# Side-chain substitutions in an antibody against the molybdopterin synthase sulfur carrier subunit

The target was the sulfur carrier subunit of molybdopterin synthase from Chloroflexota, a small protein that supplies sulfur for making the molybdenum cofactor. The sequence used may represent one domain of it.

Target sequence: MKVLLFATLKERAGAPRIDVRLDGATTVAAFRALVAAQHPTLGPLLPQALVAVNQEFAFEEDAISPTDEVAIFPPVSGG

The binder was an antibody Fv, made of the variable domains of a heavy chain (HC) and a light chain (LC).

Starting design: VH: EVKLVESGPELKKPGETVKISCKASGFTDTLYLMNWVKQAPGKGLKWMGWILSGSGATTYADDFKGRFAFSLETSASTAYLQINNLKNEDTATYFCARTGLRREKSDYWGQGTTLTVSS VL: DIVMTQAPATLSVTPGDRVSLSCRASQSVSYHLYWYQQKSHESPRLLLKYISTLVSGIPSRFSGSGSGSDFTLTINSVEPEDVGMYYCQNYRLLSSTFGGGTKLEIK

Structure prediction before any mutation:
């Protein structure tokens, strides 16, 4: 699936989009770990990043399916 | 009480620049979107885009790419809308609207800033 | 871009009437649909989020329904204080469109 990246995440990846292999539904929390494993350069930012699923910011327990639209924004620094 | 207070009315000439402020008070969450909304006299609401708290990531609606810039001053709890190279069609009331990021989303609106651009 | 079309443009009613305001999207917006009220010389106020979820502090006479691309705001028994403009909004993360509005007025 394609994942949109913004700001410093996009800069670290060197692209506005990355591919993430997802075999079935998961949670936002587990998806962070999956993205970190497949794209290690993003790993330091992912624990605190904001994840949006299907046009809305999502909670950690929310589901992600392989057909969903996912965007990731860098963490809030300093508040 | 939570509230958003915008800067006062502006009277400008074409080609000038304006910077409208939106000061937040009483909010406890740190994760939000600050939206800007234009309402020309006698017209409906037009979404301009948002700025994300903390990171400063922005999105602009197509009609507002170029001359329009959103910014945040976190230490002052204040969002800004800057409009460069003002045109007569920029005459409107500009609202800031704060949207929380959680599903418990609530919207809070500033009182609006009236901008008049005339020759 | 998604076009949001509201009808009617103006609705003249008597207090106590049950009224329905239409909002149609040019393509499916799923559940990303919001309703606002704007009284004269005031800021907009959010009435309903996600089609039908009533915002805290909004009177229960307001309700929302619909799905996909066709949506309705219903005021079960109009009160004089309900006079104003009503806007639907599609709000997506990277784009948003308001409808043109419906003016509600008392006969």
């Amino acid at each position: 699936m394609k994942v949109l990246l913004f700001a410093t995440l996009k800069e670290r990846a060197g692209a506005p989009r990355i591919d993430v292999r997802l075999d079935g539904a998961t949670t936002v929390a587990a998806f962070r770990a999956l993205v970190a494993a497949q794209h290690p350069t993003l790993g330091p930012l992912l624990p605190q990043a904001l994840v949006a699923v299907n046009q809305e910011f999502a909670f950690e327990e929310d589901a992600i399916s392989p057909t969903d639209e996912v965007a990731i924004f860098p963490p809030v620094s300093g508040g | 009480e939570v509230k958003l207070v915008e800067s006062g009315p502006e009277l400008k000439k074409p080609g000038e620049t304006v910077k409208i402020s939106c000061k937040a008070s009483g909010f406890t969450d740190t994760l939000y979107l600050m939206n800007w909304v234009k309402q020309a006299p006698g017209k409906g609401l037009k979404w301009m885009g948002w700025i994300l708290s903390g990171s400063g990531a922005t999105t602009y609606a197509d009609d507002f790419k170029g001359r329009f810039a959103f910014s945040l001053e976190t230490s002052a709890s204040t969002a800004y809308l800057q409009i460069n190279n003002l045109k007569n069609e920029d005459t409107a009331t500009y609202f800031c609207a704060r949207t929380g990021l959680r599903r418990e989303k609530s919207d809070y609106w500033g009182q609006g800033t009236t901008l008049t651009v005339s020759s | 871009d998604i076009v949001m079309t509201q009808a009617p443009a103006t609705l003249s009613v008597t207090p106590g009437d049950r009224v329905s305001l239409s909002c149609r999207a040019s393509q499916s917006v799923s559940y990303h649909l919001y309703w606002y009220q704007q009284k004269s010389h005031e800021s907009p106020r959010l009435l309903l989020k996600y089609i039908s979820t009533l915002v805290s502090g909004i009177p229960s006479r307001f309700s929302g329904s619909g799905s996909g691309s066709d949506f309705t705001l219903t005021i079960n028994s109009v009160e004089p204080e309900d006079v104003g403009m009503y806007y639907c909004q599609n709000y997506r993360l990277l784009s948003s469109t308001f409808g043109g509005g419906t003016k509600l007025e008392i006969k």

The site on the target combined strand residues L50, A52, A71 and F73 with several loops. These contributed F6 and A7, the stretch from N54 to D62, and P74 to S77 near the C terminus. Below, antibody residues carry HC or LC, and residues without a chain label belong to the target. Numbering runs sequentially along each chain and follows no antibody scheme.

Every effect rests on how a model scored a predicted interface, so structures and outcomes alike were computed, not measured. Each variant was made from the running best, initially the starting design, and compared with it.

## HC L to F at position 33

Substituting L to F at HC position 33, in CDR-H1, gave a variant expected to be a weaker binder. The leucine had packed against target F57. With phenylalanine, the model found no reliable placement for the antibody, so the new contacts could not be read. A rigid ring may have been too bulky here, and the leucine stayed.

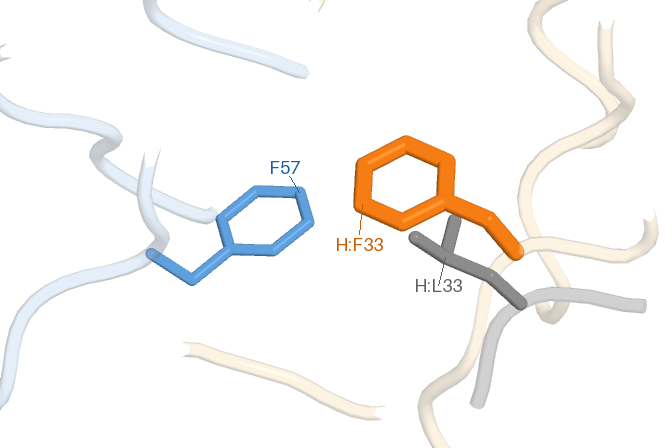
HC L to F at position 33 beside target F57, with the old side chain gray, the new one orange and target residues blue. Here and below, any dashes link polar atoms that lie close in one sampled model; some don't hold up in repeat predictions, and the text doesn't count them.

## HC L to I at position 31 and LC R to G at position 92

The pair L to I at HC position 31 and R to G at LC position 92 left the variant about as likely to bind, by the model. In CDR-H1, isoleucine rested on target L50 just as its isomer had. In CDR-L3, glycine gave up most of the arginine's contact with Q55, but LC L93 gained packing on E56 and LC L94 a backbone hydrogen bond to Q55. These changes may have offset one another. Neither substitution was kept.

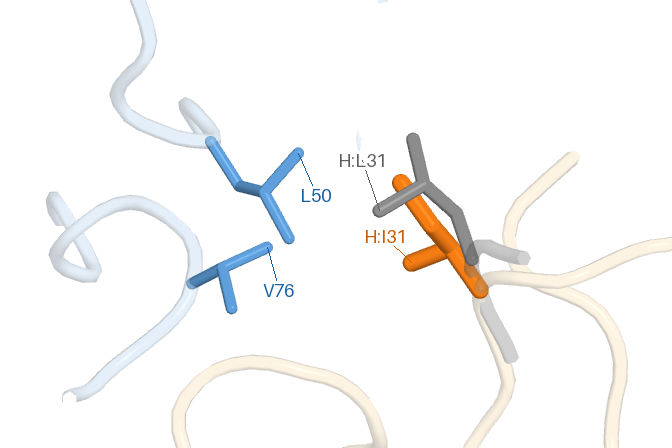
HC L to I at position 31, with target L50 and V76.

## HC A to I at position 57

With A to I at HC position 57, in CDR-H2, the variant was superior by the score. Alanine's methyl group had only grazed target F73, whereas isoleucine reached F6, A7, F73 and P74. LC L93 also gained contact with A52. The larger side chain probably helped by covering a nonpolar patch that alanine had left open, since burying such surface away from water is generally favorable. This variant became the running best.

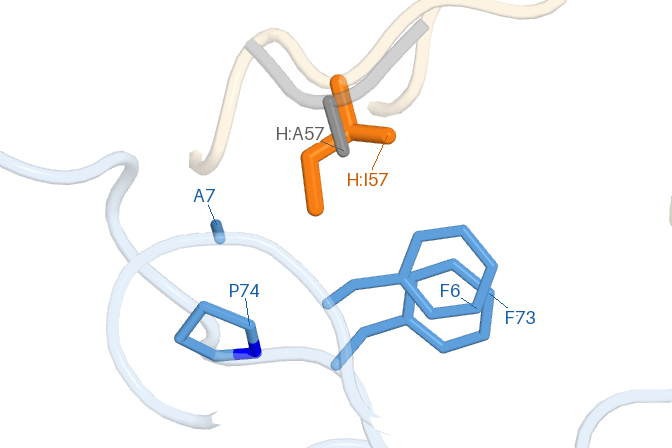
HC A to I at position 57, with target F6, A7, F73 and P74.

## HC I to E at position 57 and HC R to S at position 103

Combining I to E at HC position 57 with R to S at HC position 103 made binding less likely, by the model. Glutamate lost the isoleucine's hold on F6, A7 and P74 and only brushed F73, as might be expected of a carboxylate facing nonpolar groups. In CDR-H3, the arginine had made only marginal contact with E56 and D62, and serine made similarly little with F59. The lost packing was the more visible change, but the two effects could not be separated. Both substitutions were dropped.

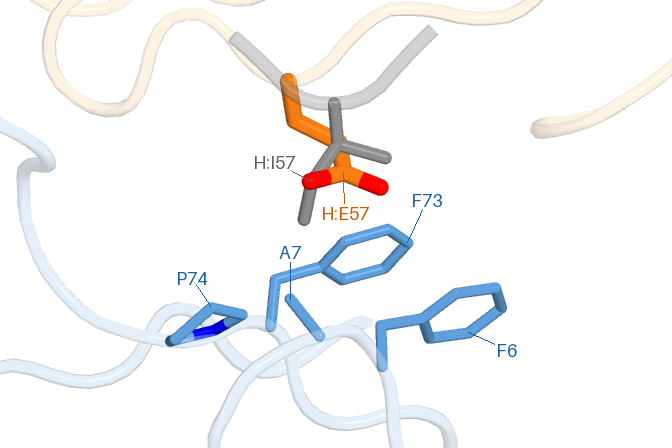
HC I to E at position 57, with target F6, A7, F73 and P74.

## LC H to S at position 32

Changing H to S at LC position 32, in CDR-L1, produced a variant that was inferior by the score. Histidine had packed against target Q55 and E56 and formed a hydrogen bond with the backbone of N54. Serine, apparently too short for this work, kept only a faint contact with E56. LC L93 also lost its packing on A52 and its backbone-to-backbone hydrogen bond with Q55. HC R103 gained packing on F59 and a salt bridge to E61, but these evidently did not compensate, and histidine was retained.

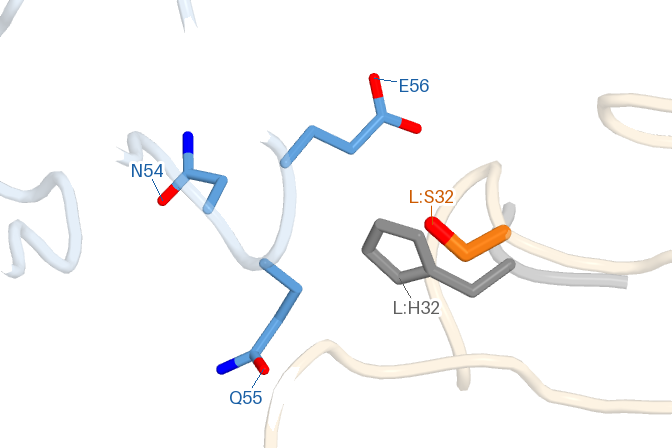
LC H to S at position 32, with target N54, Q55 and E56.

## HC I to E at position 57 and LC L to F at position 93

A variant carrying I to E at HC position 57 and L to F at LC position 93 was expected to be a much weaker binder. It had no dependable predicted pose. HC I57 had covered the patch around F73, while LC L93, in CDR-L3, had packed against A52, Q55, F57 and F73 and made backbone hydrogen bonds with Q55. A charge on the patch, a ring in the leucine's enclosed space, or both could have been responsible. The running best was unchanged.

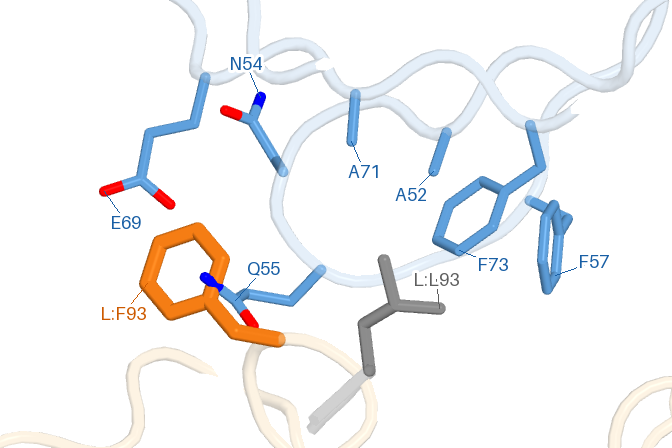
LC L to F at position 93, laid onto the earlier design's pose, with target residues including A52, Q55, F57 and F73.

## HC L to V at position 52 and LC Y to F at position 31

Binding became far less likely, by the model, after L to V at HC position 52 and Y to F at LC position 31. The CDR-H2 leucine had lain against target L50 and F57, while the CDR-L1 tyrosine had only skimmed N54 and E56. The variant could not be positioned with confidence. Valine's shorter reach was a plausible cause, although loss of the tyrosine hydroxyl could not be excluded. Neither change was carried forward.

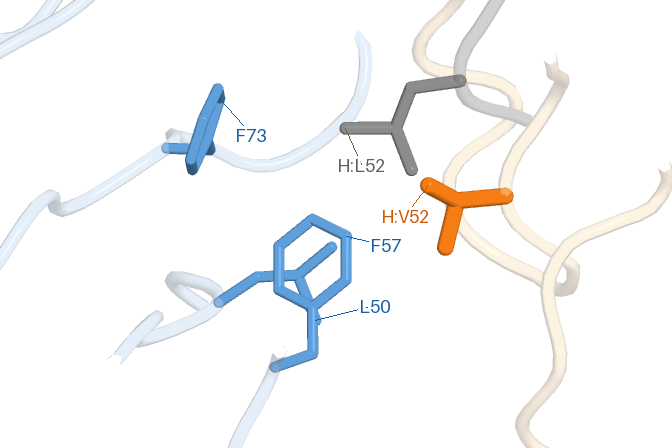
HC L to V at position 52, with target L50, F57 and F73.

## HC L to I at position 101

The substitution L to I at HC position 101, in CDR-H3, was roughly level with the running best by the score. Both isomers packed on target F57, and LC L93 lost its contact with A52 at no clear cost. This position seemed to accept either branching pattern in a nonpolar side chain of this size. The leucine remained.

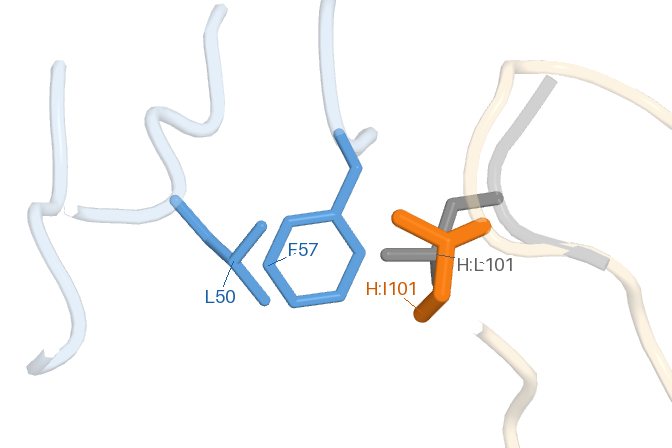
HC L to I at position 101, with target L50 and F57.

## LC R to T at position 92 and LC L to Y at position 93

Two adjacent substitutions, R to T at LC position 92 and L to Y at LC position 93, were together far inferior by the score. The arginine had leaned on target Q55, and the leucine had sat among A52, Q55, F57 and F73. No trustworthy pose emerged for the variant. Both aromatic replacements of LC L93 had now fared badly, which suggested limited room, but each came with a second change. This pair was discarded.

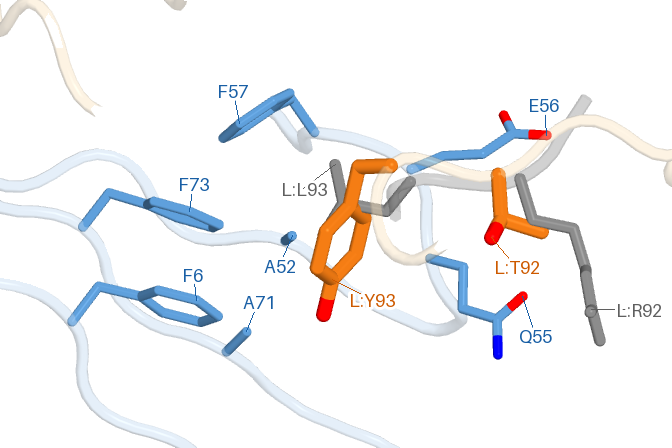
LC L to Y at position 93 and R to T at position 92, with target residues including A52, Q55, F57 and F73.

## HC R to T at position 102 and LC R to M at position 92

Together, R to T at HC position 102 and R to M at LC position 92 gave a variant expected to be a much stronger binder. The substituted residues themselves explained little: threonine had less contact with target F59 than arginine had, and methionine simply preserved the packing on Q55.

The gains appeared elsewhere in CDR-H3. HC R103 now packed on F59 and formed a salt bridge with E61, and HC K105 formed one with E56. A smaller neighbor may have let these basic side chains settle against the acidic loop, but neither substitution could be credited alone. Both were carried into the new running best.

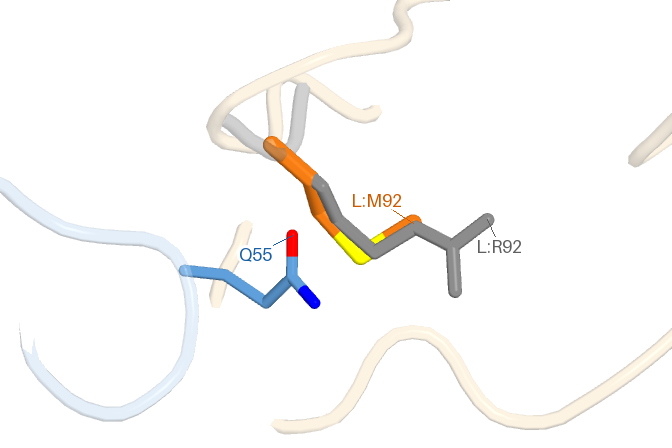
LC R to M at position 92, with target Q55.

## HC L to F at position 31

Introducing L to F at HC position 31 left the variant less likely to bind, by the model. The ring kept the leucine's contact with target L50 and added V76. However, HC L52 lost its packing on F73, and HC S55 lost a backbone hydrogen bond to S77. The extra bulk may have displaced CDR-H2, trading a local gain for losses in the neighboring loop. Leucine was kept.

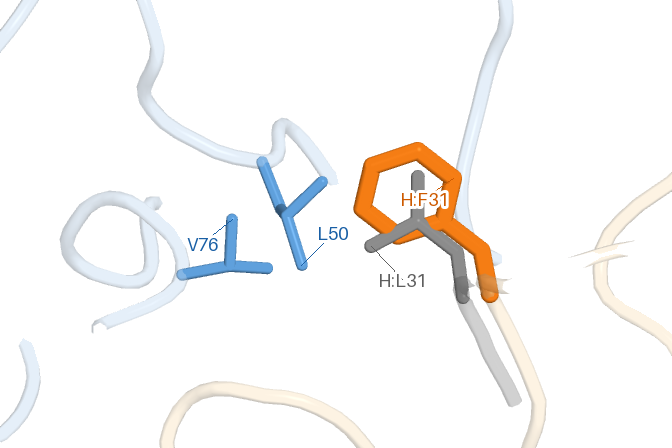
HC L to F at position 31, with target L50 and V76.

## HC G to N at position 56 and HC R to D at position 103

The variant with G to N at HC position 56 and R to D at HC position 103 was markedly inferior by the score. Aspartate still packed on target F59, but it replaced the arginine's salt bridges to E61 and D62 with a probably repulsive negative charge. Neither residue at HC position 56 touched the target consistently, yet nearby HC L52 lost contact with F73 and HC S55 its hydrogen bond to S77. Glycine may have allowed a backbone shape that CDR-H2 needed. Either substitution could have contributed, and both were set aside.

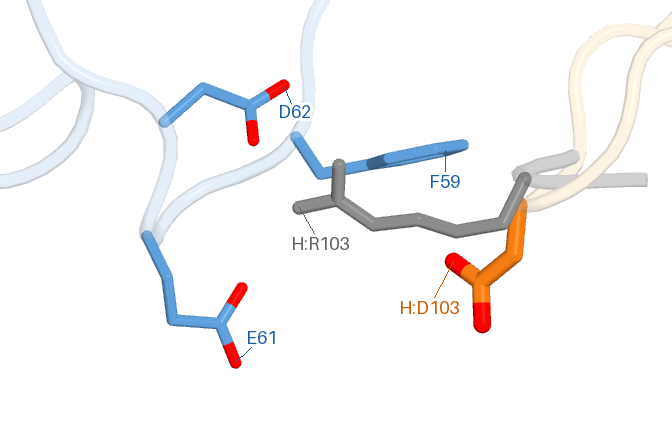
HC R to D at position 103, with target F59, E61 and D62.

## HC T to W at position 102 and LC Y to W at position 31

A weaker binder was expected from T to W at HC position 102 combined with Y to W at LC position 31. Where threonine had scarcely met target F59, the HC tryptophan spread across F57, A58 and F59. Meanwhile, HC R103 lost its packing on F59 and its salt bridge to E61, perhaps because it was crowded out. The LC tryptophan only brushed E56, much as tyrosine had brushed N54 and E56, and its share of the outcome was unknown. The running best stood.

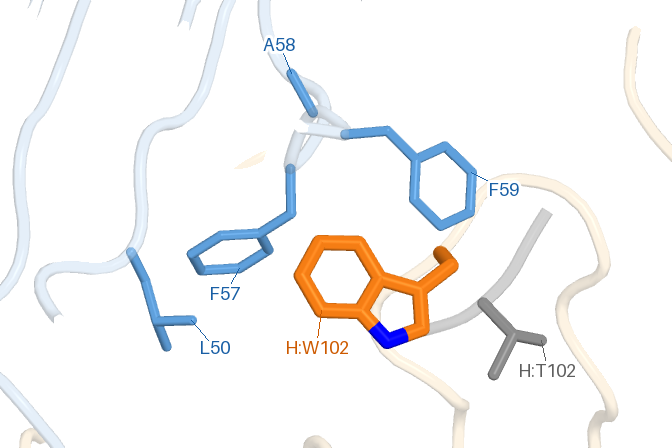
HC T to W at position 102, with target L50, F57, A58 and F59.

## HC L to F at position 33 in the running best

On this background, L to F at HC position 33 made the variant far less likely to bind, by the model. Phenylalanine packed on target F57 just as leucine had, so the contacts did not explain the drop. An unfavorable result on two backgrounds nevertheless suggested that the ring fitted poorly, and leucine was again retained.

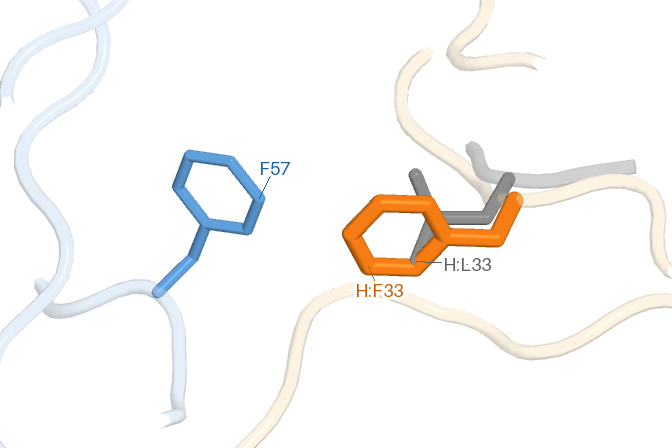
HC L to F at position 33, with target F57.

## LC H to L at position 32

With H to L at LC position 32, the variant was expected to bind about as strongly as the running best. Leucine preserved the packing on target Q55 and E56 but could not make histidine's hydrogen bonds to E56 and the N54 backbone. Set beside the serine result, this implied that filling the space mattered more than those bonds. Histidine stayed in place.

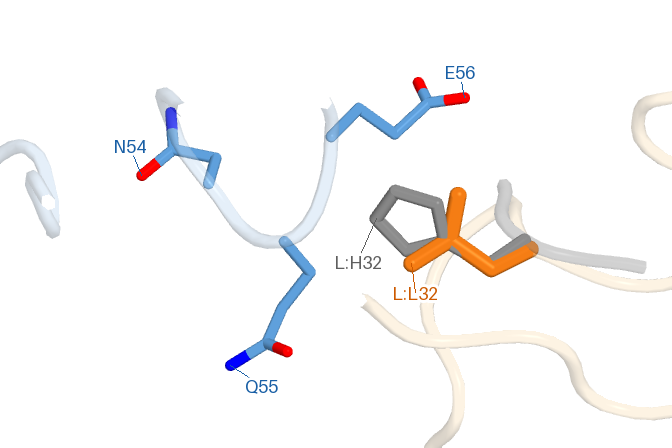
LC H to L at position 32, with target N54, Q55 and E56.

## HC R to S at position 103

On its own, R to S at HC position 103 was greatly inferior by the score. Arginine had laid its long side chain against target F59 and paired its charge with E61 and D62. Serine formed neither salt bridge and hardly reached F59. Because nothing else was substituted, this variant showed the arginine's importance in this background, though it could not separate charge from packing. The arginine was kept.

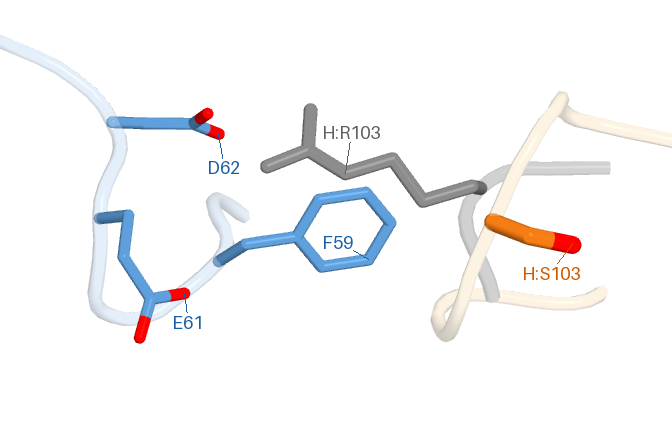
HC R to S at position 103, with target F59, E61 and D62.

## The resulting design

The best design overall carried A to I at HC position 57, R to T at HC position 102 and R to M at LC position 92. It was expected to be a much stronger binder than the starting design, and its interface was predicted with confidence.

Final design: VH: EVKLVESGPELKKPGETVKISCKASGFTDTLYLMNWVKQAPGKGLKWMGWILSGSGITTYADDFKGRFAFSLETSASTAYLQINNLKNEDTATYFCARTGLTREKSDYWGQGTTLTVSS VL: DIVMTQAPATLSVTPGDRVSLSCRASQSVSYHLYWYQQKSHESPRLLLKYISTLVSGIPSRFSGSGSGSDFTLTINSVEPEDVGMYYCQNYMLLSSTFGGGTKLEIK

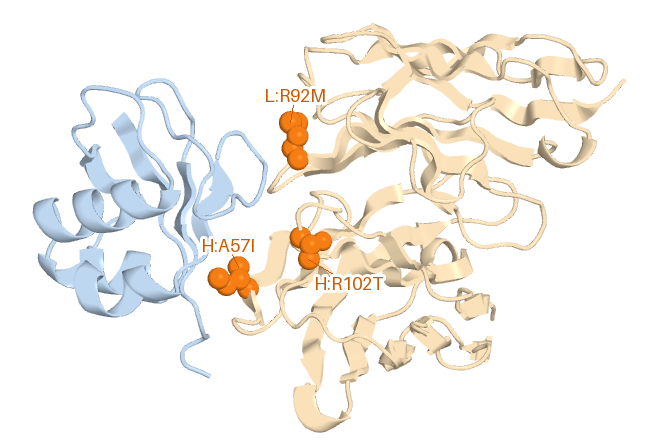
The whole final complex, with the target pale blue, the antibody pale orange and side chains that differ from the start as orange spheres.

## What this target wants from a binder

The predictions favored medium-sized aliphatic side chains over the target's nonpolar surface. HC L31, L33, L52 and L101 covered L50, F57 and F73, while HC I57 reached A7, F73 and P74. LC L93 sat among A52, F57 and F73 and hydrogen-bonded to Q55, and LC L94 met F6. Isoleucine appeared tolerable at HC positions 31 and 101.

Along the polar loop, the predictions favored a long basic side chain at HC position 103 to meet F59, E61 and D62, with HC K105 and LC Y50 engaging E56. LC position 32 needed enough bulk to pack on Q55 and E56, which either histidine or leucine supplied. Threonine at HC position 102 and methionine at LC position 92 were favored as a pair.

The clearest things to avoid, by the model, were phenylalanine at HC positions 31 and 33 and serine at HC position 103 or LC position 32. Evidence from paired substitutions also argued against acidic residues at HC positions 57 and 103, aromatics at LC position 93, and valine, asparagine and tryptophan at HC positions 52, 56 and 102, respectively. Added contact was favored where it covered open surface and left neighboring interactions intact.